The surface this nanobody covers is largely helical, a patch of aromatic and aliphatic side chains bordered by charged ones. It belongs to the dATP/dGTP diphosphohydrolase N-terminal domain-containing protein of a Phycisphaerae bacterium. All structures and binding outcomes described here are computed, not measured.

Target sequence: MRQIMYATKFPELKKEAEDFCRGYFNQFEENIKTWPNEDGYHHRIAAALNACSFLREIAKRSGNTSLEQEYARKMTLYQNRRHLLLKRKRW

Starting nanobody: QVQLVESGGGLVQAGGSLRLSCAASGFTSDFYIMWWYRQAPGKEREWVAAITSGRGSTWYADSVKGRFTISRDNAKNTVYLQMNSLKPEDTAVYYCNVLGLTRDFDYLDYWGQGTQVTVSA

Computed backbone of the complex, before any changes:
């Protein structure tokens, strides 16, 4: 995919999107602390992963490869956490 | 089902104006960005303009600043591209794109089919 052609001209757009998604990430972390359950946890992890996909695409369109990779790493951390919890719950 | 339908393209003489519309349906979202891209024959698709659903912030490619205006009607989920002072180099297929998160937190990245704009000398 030829993402470089999307341009680097709107860094403020990624800031507005990041500010919006910060609420999603904060809600997820609070829900884990107060009422984690298998169905609720899976939905919150999926939401966090989709927020990462959104932010990663904005970073890509902004030409910010470092930030794009940062969100890719964050997706991996959330996926690893989900897999560990699934293993424990099957016991 | 998410759908984006562009309209308003056509043939216009240099110096003229056109207004493109992109009607979006099939999703509900608290935050999304609507984008206009264009692709001229033999060239790569390039970004033209963007607008956020939140604050309504707008951005433009240098080649269209001062001539094009992006706007939106949130009640209709419709984005407009007013194109003034058109030049032959603006000739392209214009595409709209929605990038966002739904209220169910699904990731959105959908493209319309495009509308042709032809500017004659």

Numbering runs sequentially along each chain, without an antibody scheme. At the start, the binder's CDR1 lies against target L13, F20 and F54, its CDR2 meets target E16, and its CDR3 stretches from target Y24 past N50 to R61. Each mutant is compared with the reference, the best design so far, which is initially the starting nanobody.

The first mutant combines W35Q in CDR1 with D106H in CDR3 and is far less likely to bind, by the model. Binder W35 lies against target F10, L13 and R61, whereas D106 only grazes target N50. The mutant cannot be placed reliably, so its contacts are unknown. Losing the broad indole surface may matter, but the replacements are not tested separately.

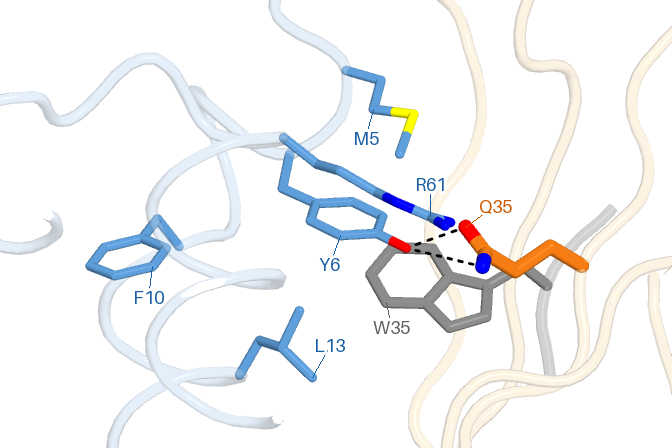
W35Q beside target M5, Y6, F10, L13 and R61, with the old side chain gray, the new one orange and target residues blue. The close-ups each come from a single predicted structure, whose polar contacts are dashed; only those that persist from model to model count as bonds in the text.

With I33R in CDR1 and D109F in CDR3, predicted binding becomes far less likely, and no dependable pose emerges. Binder I33 rests on target L13 and F54, a nonpolar setting that probably suits a charged arginine poorly. Binder D109 forms a salt bridge with target R61. Phenylalanine would remove the like-charge pairing with nearby target E57, but also that bridge.

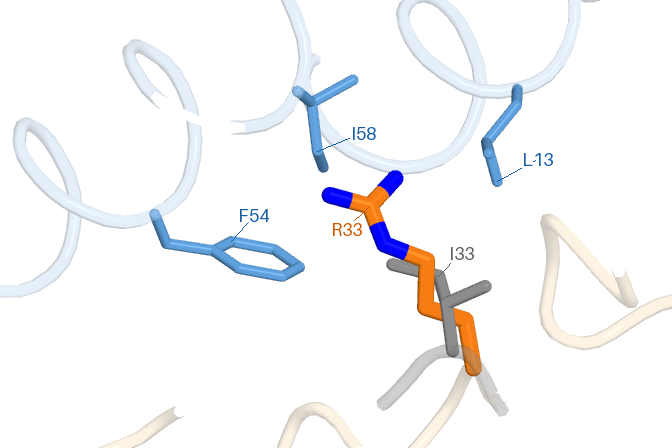
I33R overlaid on the reference pose, with target L13, F54 and I58.

Pairing F31N in CDR1 with N97Y in CDR3 makes binding far less likely in the model. The ring of binder F31 spans target E16, A17, F20 and F54, and binder N97 hydrogen-bonds to target R61. The mutant's position is uncertain, but a small amide could hardly cover the first site, and tyrosine may be too large for the second.

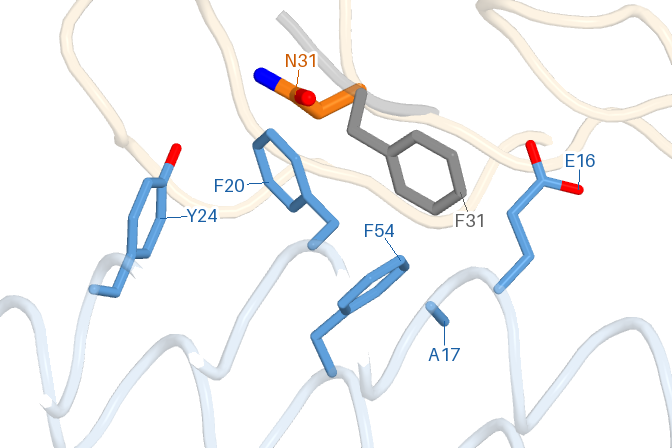
F31N overlaid on the reference pose, with target E16, A17, F20, Y24 and F54.

The mutant bearing S57K in CDR2 and L99Q, Y107T and D109Y in CDR3 is much less likely to bind, by the model. Binder S57 only skims target E16, but L99 and Y107 both lean on target F54, and D109 pairs with target R61. No reliable pose is found, perhaps because nonpolar cover and a salt bridge are surrendered together.

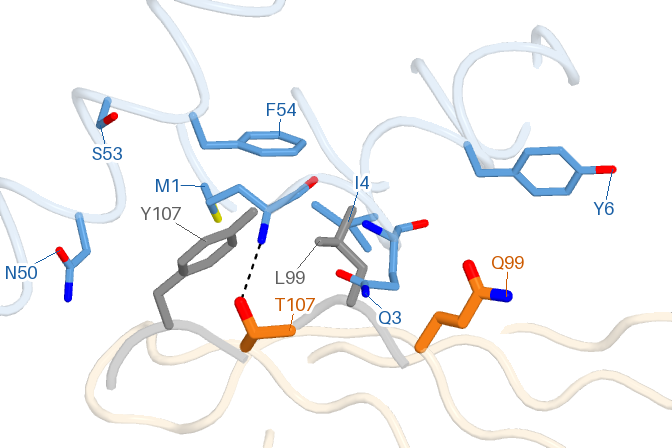
L99Q and Y107T, with target M1, Q3, I4, Y6, N50, S53 and F54.

A single CDR3 replacement, L101F, leaves the nanobody far less likely to bind, according to the model. Binder L101 fits against target N50, A51 and F54, and the phenylalanine version has no trustworthy placement. Since both side chains are hydrophobic, the likely issue is shape: a rigid ring may not fit where a branched leucine does.

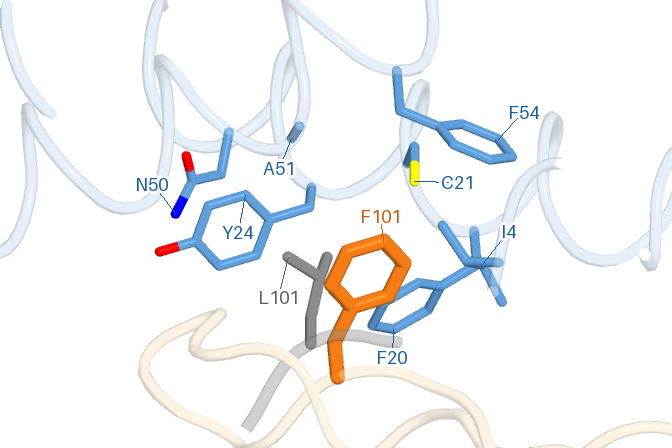
L101F among target I4, F20, C21, Y24, N50, A51 and F54.

D30G in CDR1 together with F105G in CDR3 gives a mutant that is more likely to bind, by the model. Position 30 now only brushes target F20, and W35 loses contact with target L13. Position 105 gives up its packing against target Y24 and A47 but keeps its backbone hydrogen bond to target N50. Meanwhile, the backbones of binder T102 and R103 gain hydrogen bonds to target Y24, suggesting that removing the ring lets the loop settle there, although D30G may also contribute. This mutant becomes the reference.

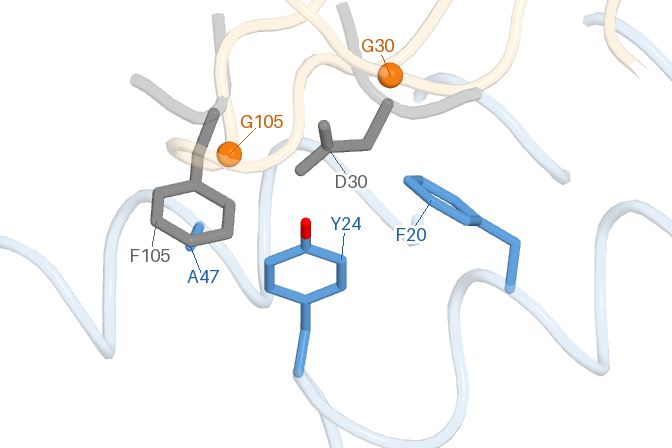
F105G and D30G, with target F20, Y24 and A47.

Introducing T102Y and D109Y into CDR3 makes modelled binding far less likely. The nanobody adopts a different pose, in which Y102 has only a glancing contact with target A47 and Y109 lies against target Q3. The backbone bond from position 102 to target Y24 and the salt bridge from 109 to target R61 are both gone, and either may have helped fix the loop.

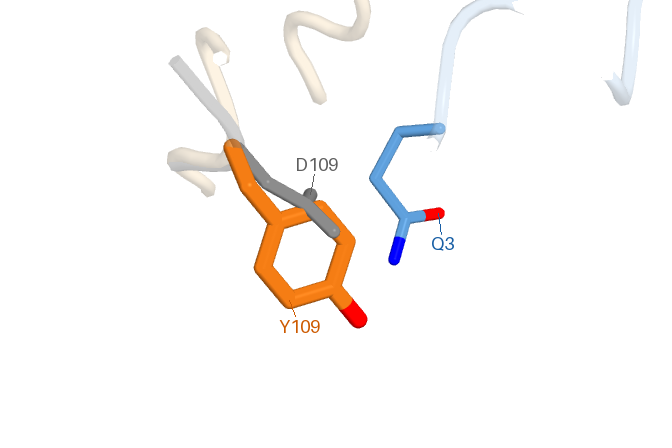
D109Y with target Q3, the reference binder superimposed on the mutant's pose.

The CDR2 mutant G54R is about as likely to bind as the reference, by the model. Binder G54 has no steady target contact, and arginine reaches target E16 and F20 only marginally, while binder W35 regains target L13. A positive charge near a glutamate seems to add little without a salt bridge. The replacement is not kept.

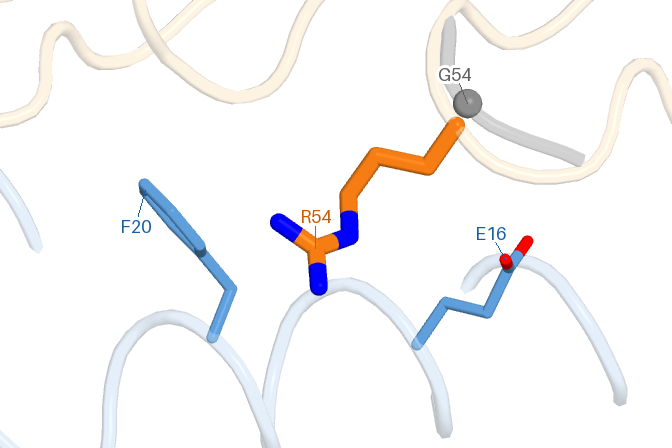
G54R near target E16 and F20.

S29D and W35D in CDR1, R55T in CDR2 and D104S in CDR3 together make the nanobody more likely to bind, by the model. Position 35 trades packing against target F10 and R61 for a salt bridge to R61, and both touches and hydrogen-bonds to target Y6. Binder Y37 gains target M5, while binder W47 and W59 leave target F10 and W47 also leaves K9.

Binder T55 meets target E16 through a backbone hydrogen bond in place of the arginine's packing, S104 lacks the aspartate's backbone bond to target H43, and position 29 still has no steady partner. The charge pair at 35 is a plausible source of the gain, and one that the earlier glutamine could not offer, but it is not isolated. All four replacements enter the reference.

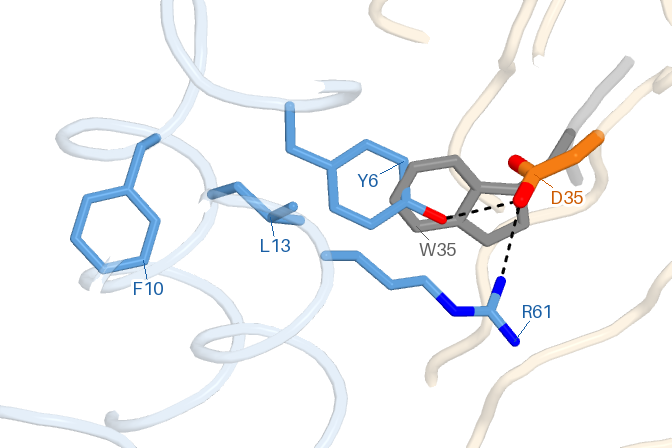
W35D with target Y6, F10, L13 and R61.

A mutant with G30K in CDR1, T52I and G54N in CDR2 and Y107H in CDR3 is far less likely to bind in the model, which finds no dependable placement. The first three positions touch the target only lightly, whereas binder Y107 covers target N50, S53 and F54. Histidine offers a smaller, more polar ring, though losing the glycines could also strain the loops.

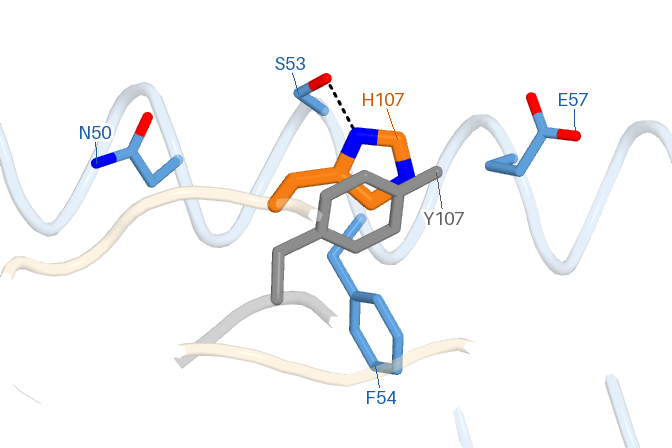
Y107H beside target N50, S53, F54 and E57.

With S53N alone in CDR2, the model finds the nanobody more likely to bind. Neither serine nor asparagine contacts the target steadily, so direct contacts do not explain the result. Nearby, binder A50 gains packing with target Y6, the backbone of binder T58 bonds to target K9, and binder W59 swaps its K9 contact for a hydrogen bond to the backbone of target T8. The effect may work through the shape of CDR2. S53N joins the reference.

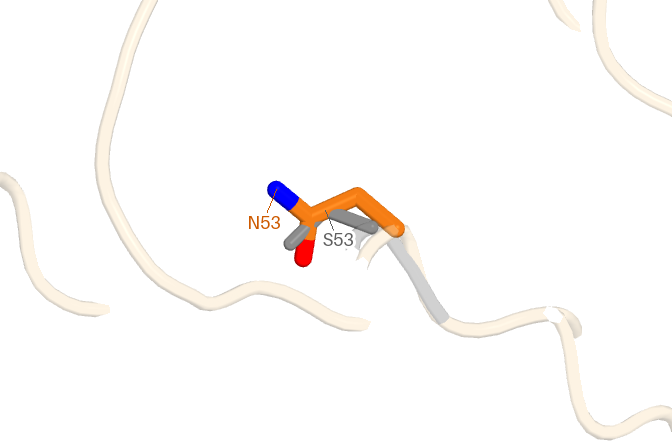
S53N, with no target residue close enough to be drawn.

Combining G54F in CDR2 with N97S, R103S and G105R in CDR3 yields a mutant far less likely to bind, by the model, and without a reliable pose. Binder G54 only grazes target E16, but N97 bonds to target R61, and the backbones of R103 and G105 bond to target Y24 and N50. Serine may be too short at 97, and arginine restores bulk at 105; their shares cannot be separated.

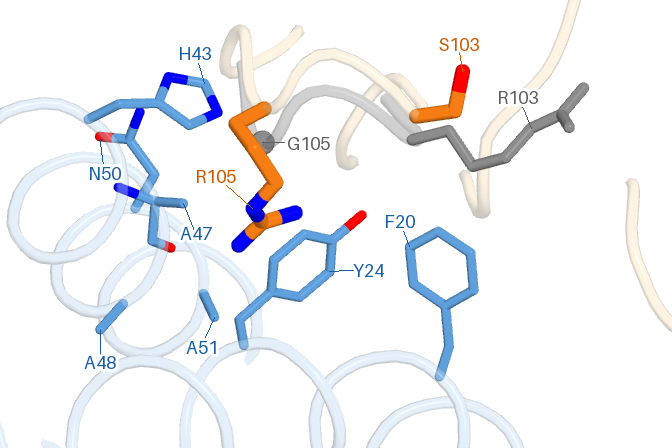
G105R and R103S overlaid on the reference pose, with target F20, Y24, H43, A47, A48, N50 and A51.

The adjacent CDR3 replacements L99I and G100N make predicted binding much less likely. Binder L99 lies against target F54, E57 and R61, but I99 meets target R2 and Y6 instead, and position 100 loses its light touch on F54. Binder T52 gains a bond to target E16, while contacts with target M5, K9 and L13 are lost. Branching nearer the backbone, or loss of glycine's flexibility, may unseat the loop.

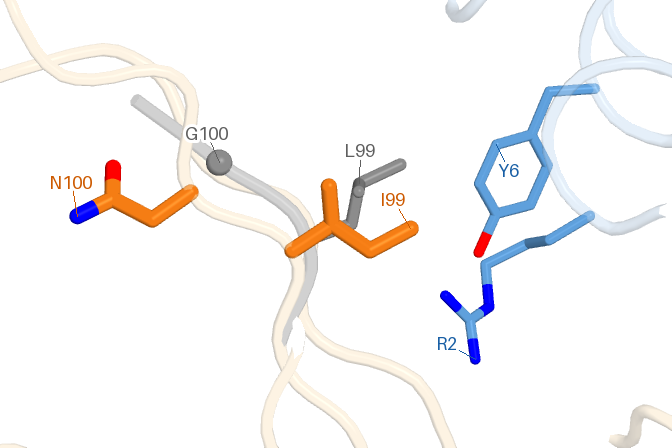
L99I and G100N with target R2 and Y6, the reference binder superimposed on the mutant's pose.

D35L in CDR1 with T55H in CDR2 is less likely to bind, by the model. Leucine only skims target M5 and R61, forfeiting the aspartate's bond to target Y6 and bridge to R61. Histidine keeps the backbone bond to target E16 and adds packing there. Binder Y37 exchanges target M5 for a hydrogen bond to R61, and binder I33 loses target Y6. Position 35 thus seems the likelier cause.

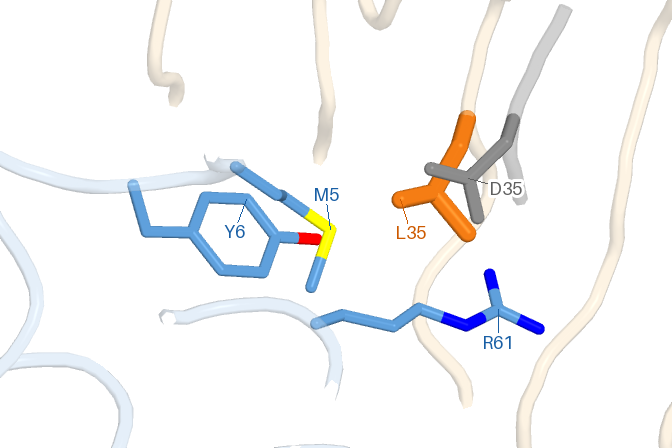
D35L with target M5, Y6 and R61.

When CDR1 carries I33W and D35F, binding is far less likely by the model's estimate. Binder I33 sits among target Y6, L13 and I58, whereas tryptophan meets target A7, L13, A17 and F54. F35 finds no steady partner, and binder Y37 and W47 both lose target M5. The added bulk may displace the target's N-terminal loop while removing its polar anchor.

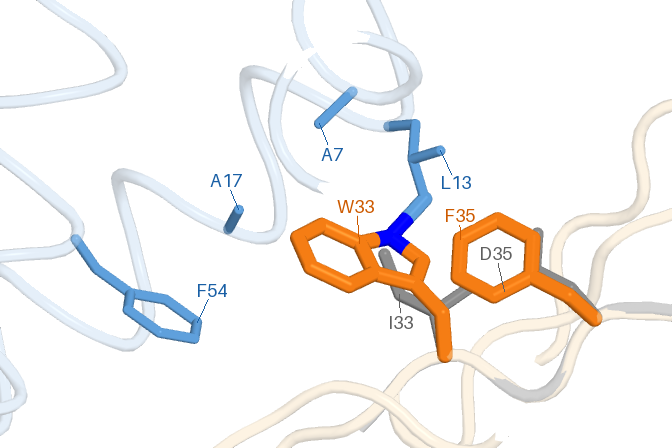
I33W and D35F with target A7, L13, A17 and F54, the reference binder superimposed on the mutant's pose.

T55I in CDR2 with L99F, R103V and D109G in CDR3 produces a mutant that the model rates far less likely to bind and cannot place reliably. Binder T55 and R103 bond to target E16 and Y24 through backbone atoms, which the new residues still possess. Suspicion falls more on a ring crowding the L99 site by target F54, and on the loss of the D109 bridge to target R61.

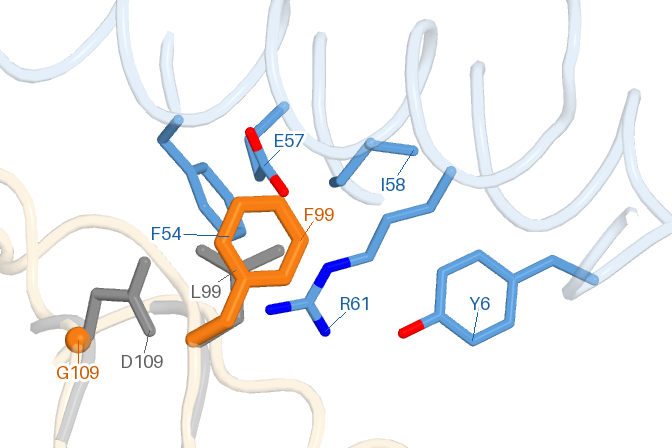
L99F and D109G overlaid on the reference pose, with target Y6, F54, E57, I58 and R61.

The best design overall is the S53N mutant, which also carries S29D, D30G, W35D, R55T, D104S and F105G. By the model it is far more likely to bind than the starting nanobody, and its interface is predicted with confidence.

Final nanobody: QVQLVESGGGLVQAGGSLRLSCAASGFTDGFYIMDWYRQAPGKEREWVAAITNGTGSTWYADSVKGRFTISRDNAKNTVYLQMNSLKPEDTAVYYCNVLGLTRSGDYLDYWGQGTQVTVSA

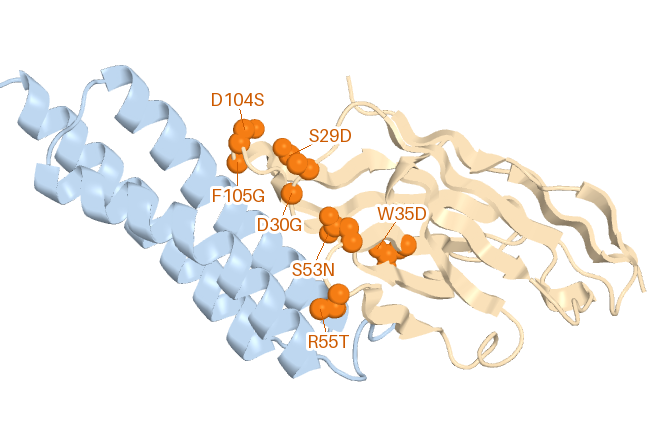
The whole final complex, with the target pale blue, the binder pale orange and side chains that differ from the start as orange spheres.

The predictions favor a binder that surrounds target F54 with closely fitted hydrophobic side chains: aromatic at binder 31 and 107, and leucine at 99 and 101. Binder I33 extends this cover to target Y6, L13 and I58. Target R61 is best met by short polar partners, aspartates at binder 35 and 109 and asparagine at 97. Glycine at binder 105 accompanies a CDR3 whose backbone bonds to target Y24, H43 and N50. Binder Y37, W47, A50 and W59 line the target's N-terminal loop, and asparagine at binder 53 appears to help there indirectly.

The clearest thing to avoid is phenylalanine at binder 101. With less certainty, because these replacements come in combination, the predictions also disfavor bulk at 33 or 99, smaller polar residues at 31 or 107, and removing the acid from 35 or 109.